# Tuning a helical minibinder against an mRNA interferase

A proline sits on a loop of the mRNA interferase from Dubosiella newyorkensis, offering a small, rigid, nonpolar ring to any partner. Nearby runs a helix rich in acidic side chains, followed by a tail that ends in leucine. This surface was the target for a 71-residue minibinder.

Target sequence: MNMGYNQGDIVWADFGPVRGHEQDGRRPALIISNHLLNQTGMYSVCPISTTTRRYPTYIELDGRTTTQGVIMADQNRTVNLARRNARKIEECPLDILEEVIRTIDELHAIL

Starting binder: SMLNYLKSEVIMNRIALRKARRKFRRRGGTNPADAARVRYYARRLAYYERRFRAYRRRVLQARYGPGYNPQ

Predicted structure:
């Protein structure tokens, strides 16, 4: 029985048109939220893109995953995956997950 | 604004430096091109941190008087 998704899961999901959001459509995304949020059915996710642009906020996947591309840490959003036809693909390596979360932390730094 | 510009540069260079250091360590800590990238972002970060602190000091001194000296 699938009880939901976990932090570090890479999932396919439908990201329909959203105003002001660059990443639409069905695409892979990394779940960055822990079980306290996930148990509500809401998930904080970062989309994964095959773009060739390289900003410091993009974290590259490597050969340990079948999913290819960059995790866009600057485009995280909180979504209800139950309404998005979600399906788990694989688990992200922990070091990559940590780098994504630390990048998001820097984007929230108070200076 | 200049303050927001300097904050953005500090944050982006913190991220870039962390990525460069991670790549250098993961590739054995001996690759000269990786080491050069680490030094590059370290210098950029130091530059923008100095500019940020100097500019913030000027702004706060203009608001609270020349004797005010924040960290």
């Amino acid at each position: 029985m699938n009880m939901g998704y976990n932090q570090g899961d890479i999932v396919w999901a439908d990201f329909g048109p959203v105003r002001g959001h660059e990443q639409d459509g069905r695409r892979p995304a990394l779940i960055i939220s822990n079980h306290l949020l996930n148990q509500t059915g809401m998930y904080s996710v970062c989309p994964i893109s095959t773009t060739t642009r390289r900003y410091p906020t993009y974290i590259e996947l490597d050969g340990r995953t079948t999913t290819q591309g960059v995790i866009m840490a600057d485009q995280n959003r909180t979504v209800n995956l139950a309404r998005r036809n979600a399906r788990k693909i694989e688990e992200c390596p922990l070091d990559i997950l940590e780098e994504v979360i630390r990048t998001i932390d820097e984007l929230h730094a108070i200076l | 604004s200049m303050l927001n510009y300097l904050k953005s540069e500090v944050i982006m260079n913190r991220i870039a430096l962390r990525k460069a250091r991670r790549k250098f360590r993961r590739r054995g800590g001996t690759n000269p091109a990786d080491a050069a990238r680490v030094r590059y972002y370290a210098r950029r970060l130091a530059y923008y941190e100095r500019r940020f602190r100097a500019y913030r000091r000027r702004v706060l001194q203009a608001r609270y008087g020349p004797g005010y000296n924040p960290q």

At the start, the binder's first helix lay across the target's Pro56, its acidic helix and its terminal Leu111. Each mutant was made from the best design so far, called the reference, and compared with it. All structures and effects on binding here were computed, and none was measured.

## 1. K7L

K7L replaced the binder's Lys7, which rested against the target's Leu111. The mutation probably left the binder gripping the target less tightly. The model could not place this mutant with confidence, so there were no new contacts to explain why. The starting design remained the reference.

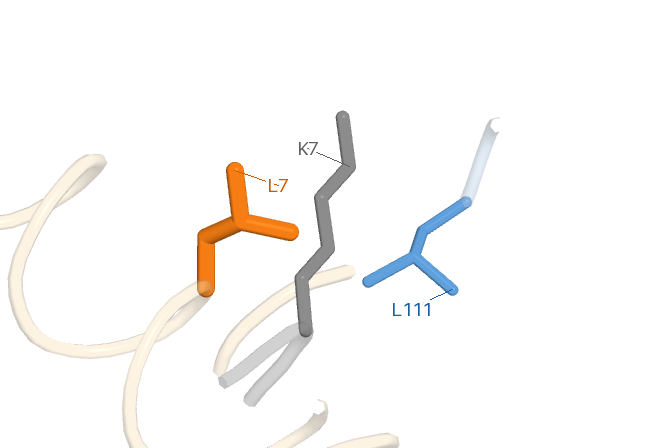
K7L beside the target's Leu111, with the old side chain in gray, the new one in orange and target residues in blue. Each close-up shows one of several predicted models, with close polar atoms joined by dashes; some don't hold up in repeat predictions, and the text doesn't count them.

## 2. R22F

The binder's Arg22 formed a salt bridge with the target's Asp95 and leaned on Glu99. With R22F, the modelled binder held the target about as firmly as before.

The ring lay against the target's Asp95, Ile96 and Glu99. Elsewhere, the binder's Arg18 lost its hydrogen bond to the target's Thr103 and its salt bridge to Glu106, and the binder's Ile11 also left Glu106. Gains and losses may have cancelled, and the mutation was not kept.

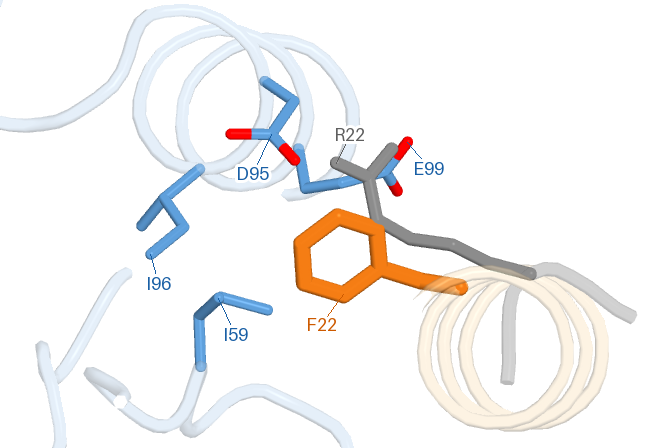
R22F with the target's Ile59, Asp95, Ile96 and Glu99.

## 3. R26K

The binder's Arg26 paired with the target's Asp95 but also sat near a like charge, the target's Arg64. With R26K, the binder likely ranked alongside the reference. Lysine formed a salt bridge with the target's Asp62 instead, apparently an even trade, so the reference stayed.

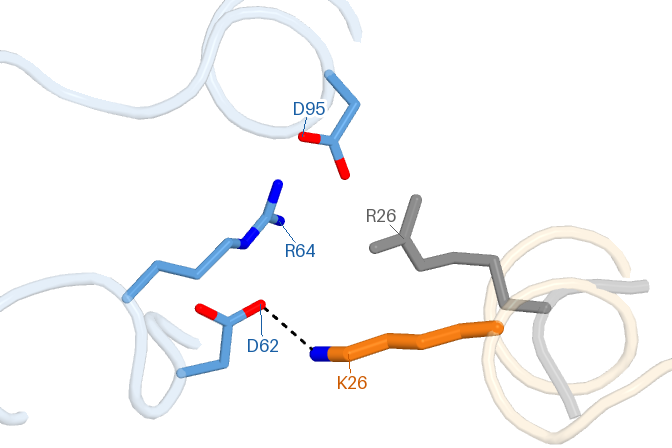
R26K with the target's Asp62, Arg64 and Asp95.

## 4. I15L

The binder's Ile15 sat in the middle of the site, touching the target's Pro56, Thr103, Glu106 and Leu107. Per the model, I15L probably lowered affinity, and it was dropped.

No reliable bound structure emerged. Leucine is the same size as isoleucine but branches farther from the backbone, so this spot may be sensitive to shape as well as greasiness.

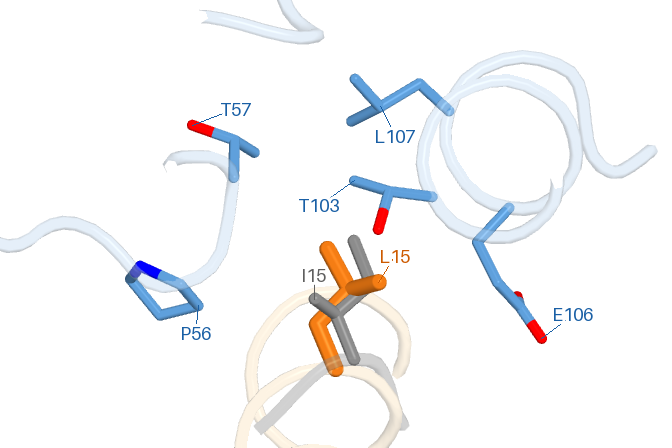
I15L with the target's Pro56, Thr57, Thr103, Glu106 and Leu107.

## 5. K7D

K7D put a short acid in place of the binder's Lys7, the neighbor of the target's Leu111. In the prediction, this probably impaired recognition of the target, and lysine stayed.

The model again could not settle on a placement. Lysine combines a slender nonpolar stem with a positive tip, a pairing that neither aspartate nor leucine offers and that may suit the target's tail.

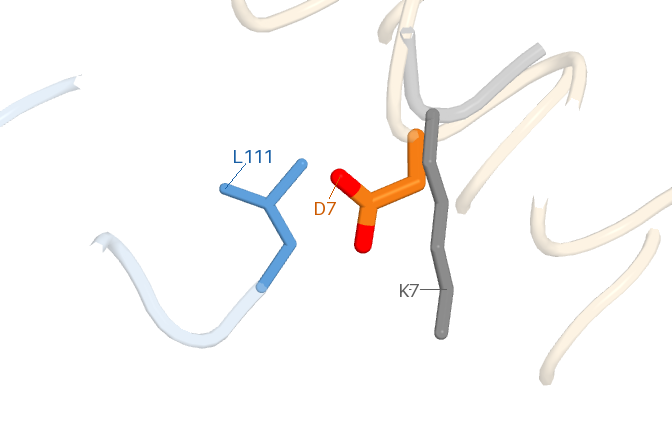
K7D beside the target's Leu111.

## 6. Y64F

Y64F removed the hydroxyl from Tyr64, on the binder's second helix, which had no consistent contact with the target. Predicted binding stayed about as tight. Phenylalanine made no lasting contact either, and it was not adopted.

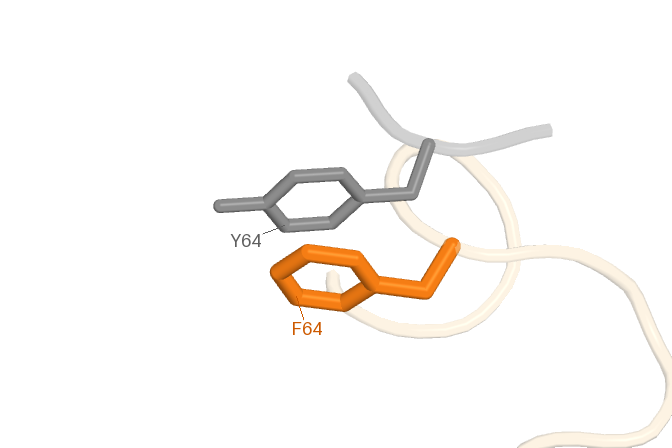
Y64F, with no target residue close enough to draw.

## 7. M12F

The binder's Met12 lay over the target's Pro56 and Thr57. With M12F, the binder was predicted to hold the target about as firmly.

The ring kept Pro56 but lost Thr57, while the binder's Lys19 picked up the target's Ile59. Either nonpolar side chain seemed able to cover the proline, and methionine stayed.

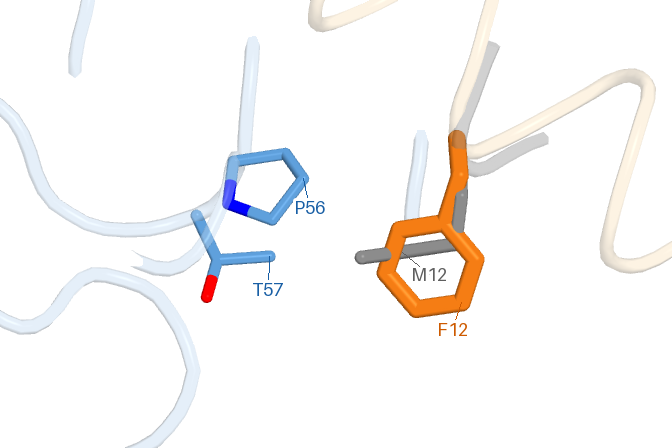
M12F with the target's Pro56 and Thr57.

## 8. P32A

Pro32, in the binder's second helix, did not regularly touch the target. With P32A, the design likely stood level with the reference as a binder. Alanine also stayed clear of the interface, and the mutation was set aside.

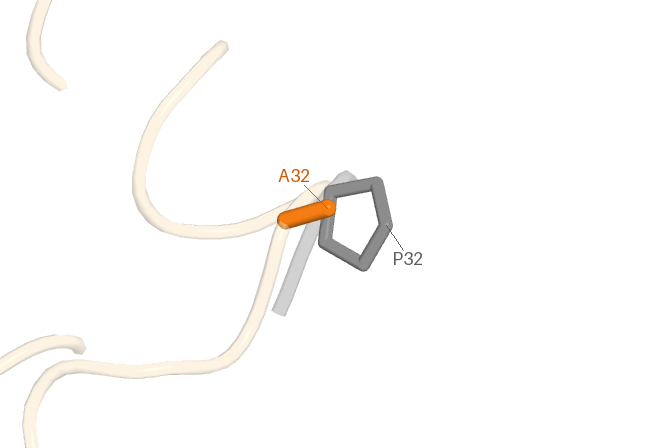
P32A, with no target residue near enough to show.

## 9. R26D

R26D reversed the charge of the binder's Arg26, which lay between an attraction to the target's Asp95 and a repulsion from its Arg64. Per the model, affinity probably changed little.

Aspartate found no stable partner. Since arginine, lysine and aspartate all fared alike, this position seemed to contribute little overall, and the reference was unchanged.

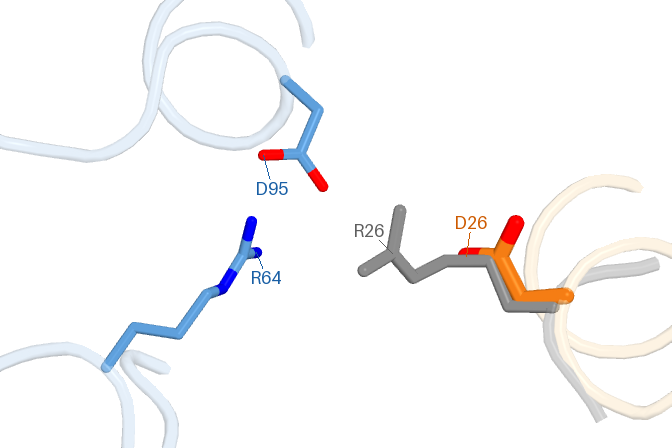
R26D with the target's Arg64 and Asp95.

## 10. A20S

The binder's Ala20 sat on the first helix without any persistent target contact. A20S probably left recognition intact, according to the model. Serine's hydroxyl did not engage the target either, so alanine remained.

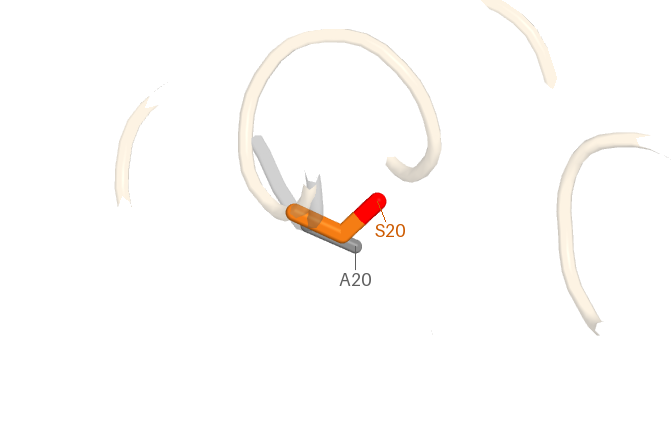
A20S, with no target residue within drawing range.

## 11. R22K

R22K kept the positive charge of the binder's Arg22, which paired with the target's Asp95 and touched Glu99. The mutant was predicted to bind about as tightly as the reference.

Lysine lay along the target's Asp95, hydrogen-bonded to its backbone and formed salt bridges with both acids. However, the binder's Arg18 lost its bridge to Glu99, and its Lys19 stopped leaning on the target's Pro56. The contacts seemed reshuffled rather than improved, and the mutation was not kept.

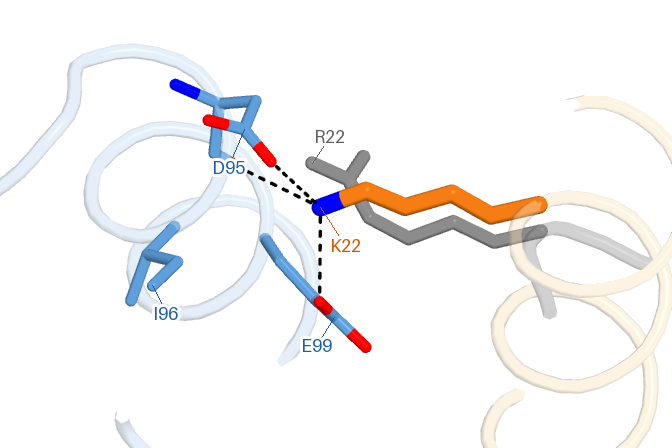
R22K with the target's Asp95, Ile96 and Glu99.

## 12. A16L

The binder's Ala16 only grazed the target's Pro56. With A16L, the modelled binder held the target more firmly, and this mutant became the reference.

Leucine reached far enough to rest on the proline ring. Covering that nonpolar surface plausibly outweighed the losses nearby, where the binder's Ile15 left the target's Thr103 and its Lys19 no longer lay against Pro56.

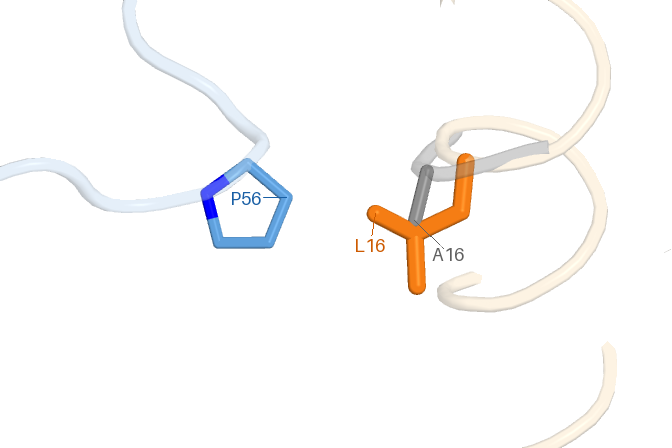
A16L beside the target's Pro56.

## 13. R18L

In the new reference, the binder's Arg18 lay against the target's Glu99 and Arg102 and formed salt bridges with Glu99 and Glu106. With R18L, the binder likely ranked far above the reference, and the mutation was carried forward with A16L.

Leucine gave up the salt bridges but still touched Glu99 and Arg102. The binder's Ile15 gained the target's Thr103 and Leu107, and its Lys19 returned to Pro56. A compact, neutral side chain may have let the helix seat better, while removing a positive charge from beside Arg102. Exposed salt bridges often earn little, because their charges are already well served by water.

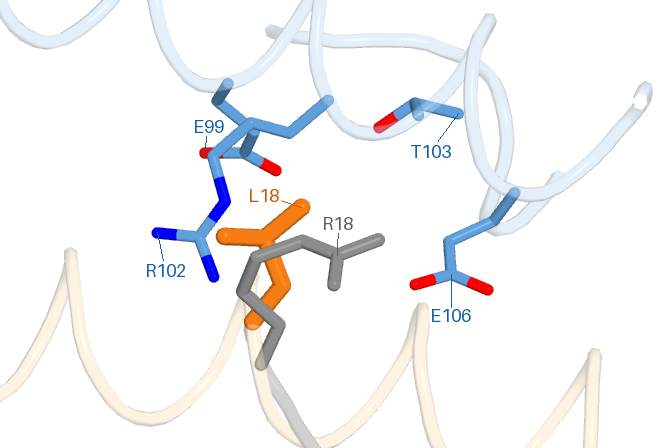
R18L with the target's Glu99, Arg102, Thr103 and Glu106.

## 14. K7W

K7W placed a large aromatic group where the binder's Lys7 met the target's Leu111. Per the model, it probably lowered affinity sharply, and it was discarded.

Tryptophan touched the target's Ala109, Ile110 and Leu111. Yet the binder's Val10 and Ile11 both lost Leu111, and its Ile15 lost the target's Leu107. The ring may have disrupted the packing around the tail. Like leucine and aspartate, it also lacked lysine's slim, positively tipped chain.

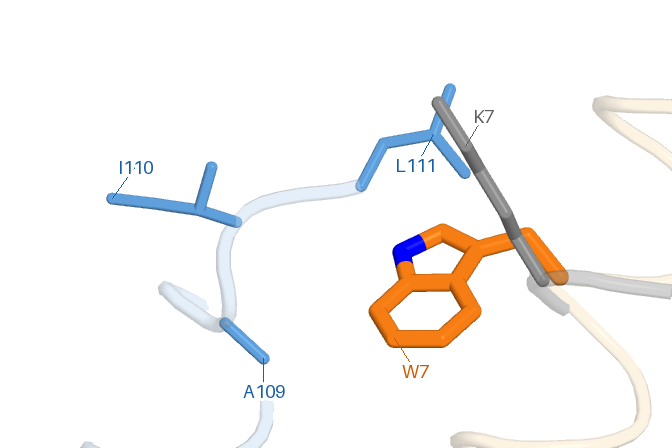
K7W with the target's Ala109, Ile110 and Leu111.

## 15. Y55V

Tyr55, on the binder's second helix, had no dependable contact with the target. Y55V probably left recognition much the same in the model. Valine did not engage the target either, and the reference stood.

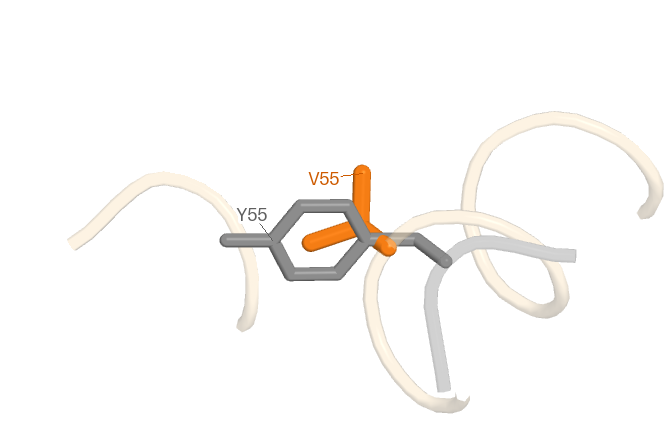
Y55V, with no target residue close enough to appear.

## 16. R22F

R22F was now made on the reference carrying Leu16 and Leu18. Here the binder's Arg22 touched and formed salt bridges with the target's Asp95 and Glu99, but also sat close to the target's positive Arg64. The mutation probably left the binder gripping the target more tightly, and it was kept.

The ring lay against the target's Glu98 and Glu99, while the binder's Arg26 took over the bridges to Asp95 and Glu99. The binder's Leu18 traded Glu99 for the target's Thr103, its Ile15 left Thr103, and its Ile11 left the target's Glu106.

Phenylalanine may have relieved a repulsion while a neighbor preserved the charge pairing. The same mutation had been neutral in mutant 2, so its benefit seemed to depend on one or both new leucines.

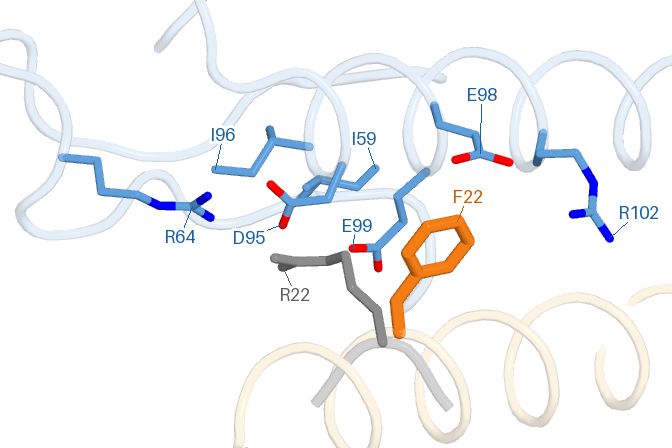
R22F with the target's Ile59, Arg64, Asp95, Ile96, Glu98, Glu99 and Arg102.

## What the target wants

The best design combined A16L, R18L and R22F. It had a confidently modelled interface and was predicted to bind far better than the starting design.

Final binder: SMLNYLKSEVIMNRILLLKARFKFRRRGGTNPADAARVRYYARRLAYYERRFRAYRRRVLQARYGPGYNPQ

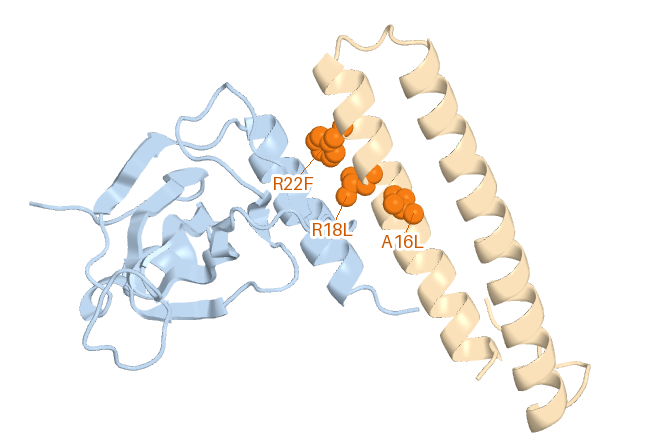
The final complex, with the target in pale blue, the binder in pale orange and the side chains that differ from the start as orange spheres.

The predictions favored a nonpolar stripe along the binder's first helix. Around the target's Pro56, that meant isoleucine rather than leucine at binder position 15, leucine rather than alanine at 16, and methionine or phenylalanine at 12. Facing the target's acidic helix, they favored leucine at 18 and, with both leucines present, phenylalanine at 22.

Polar contacts flanked this stripe. The binder's Arg14 paired with the target's Glu106, and its Lys19 paired with Glu99 and hydrogen-bonded to the backbone of Pro56 and Tyr58, though neither binder residue was varied. The binder's Arg26 bridged to the target's Asp95 and Glu99, but had been replaceable in the starting design. At the other end, the binder's Lys7, Val10, Ile11 and Phe52 gathered around the target's Leu111.

The predictions argued against leucine, aspartate or tryptophan in place of the binder's Lys7, and against assuming that every acid on the target needs an arginine opposite it. Mutations away from the interface, at binder positions 20, 32, 55 and 64, made little computed difference.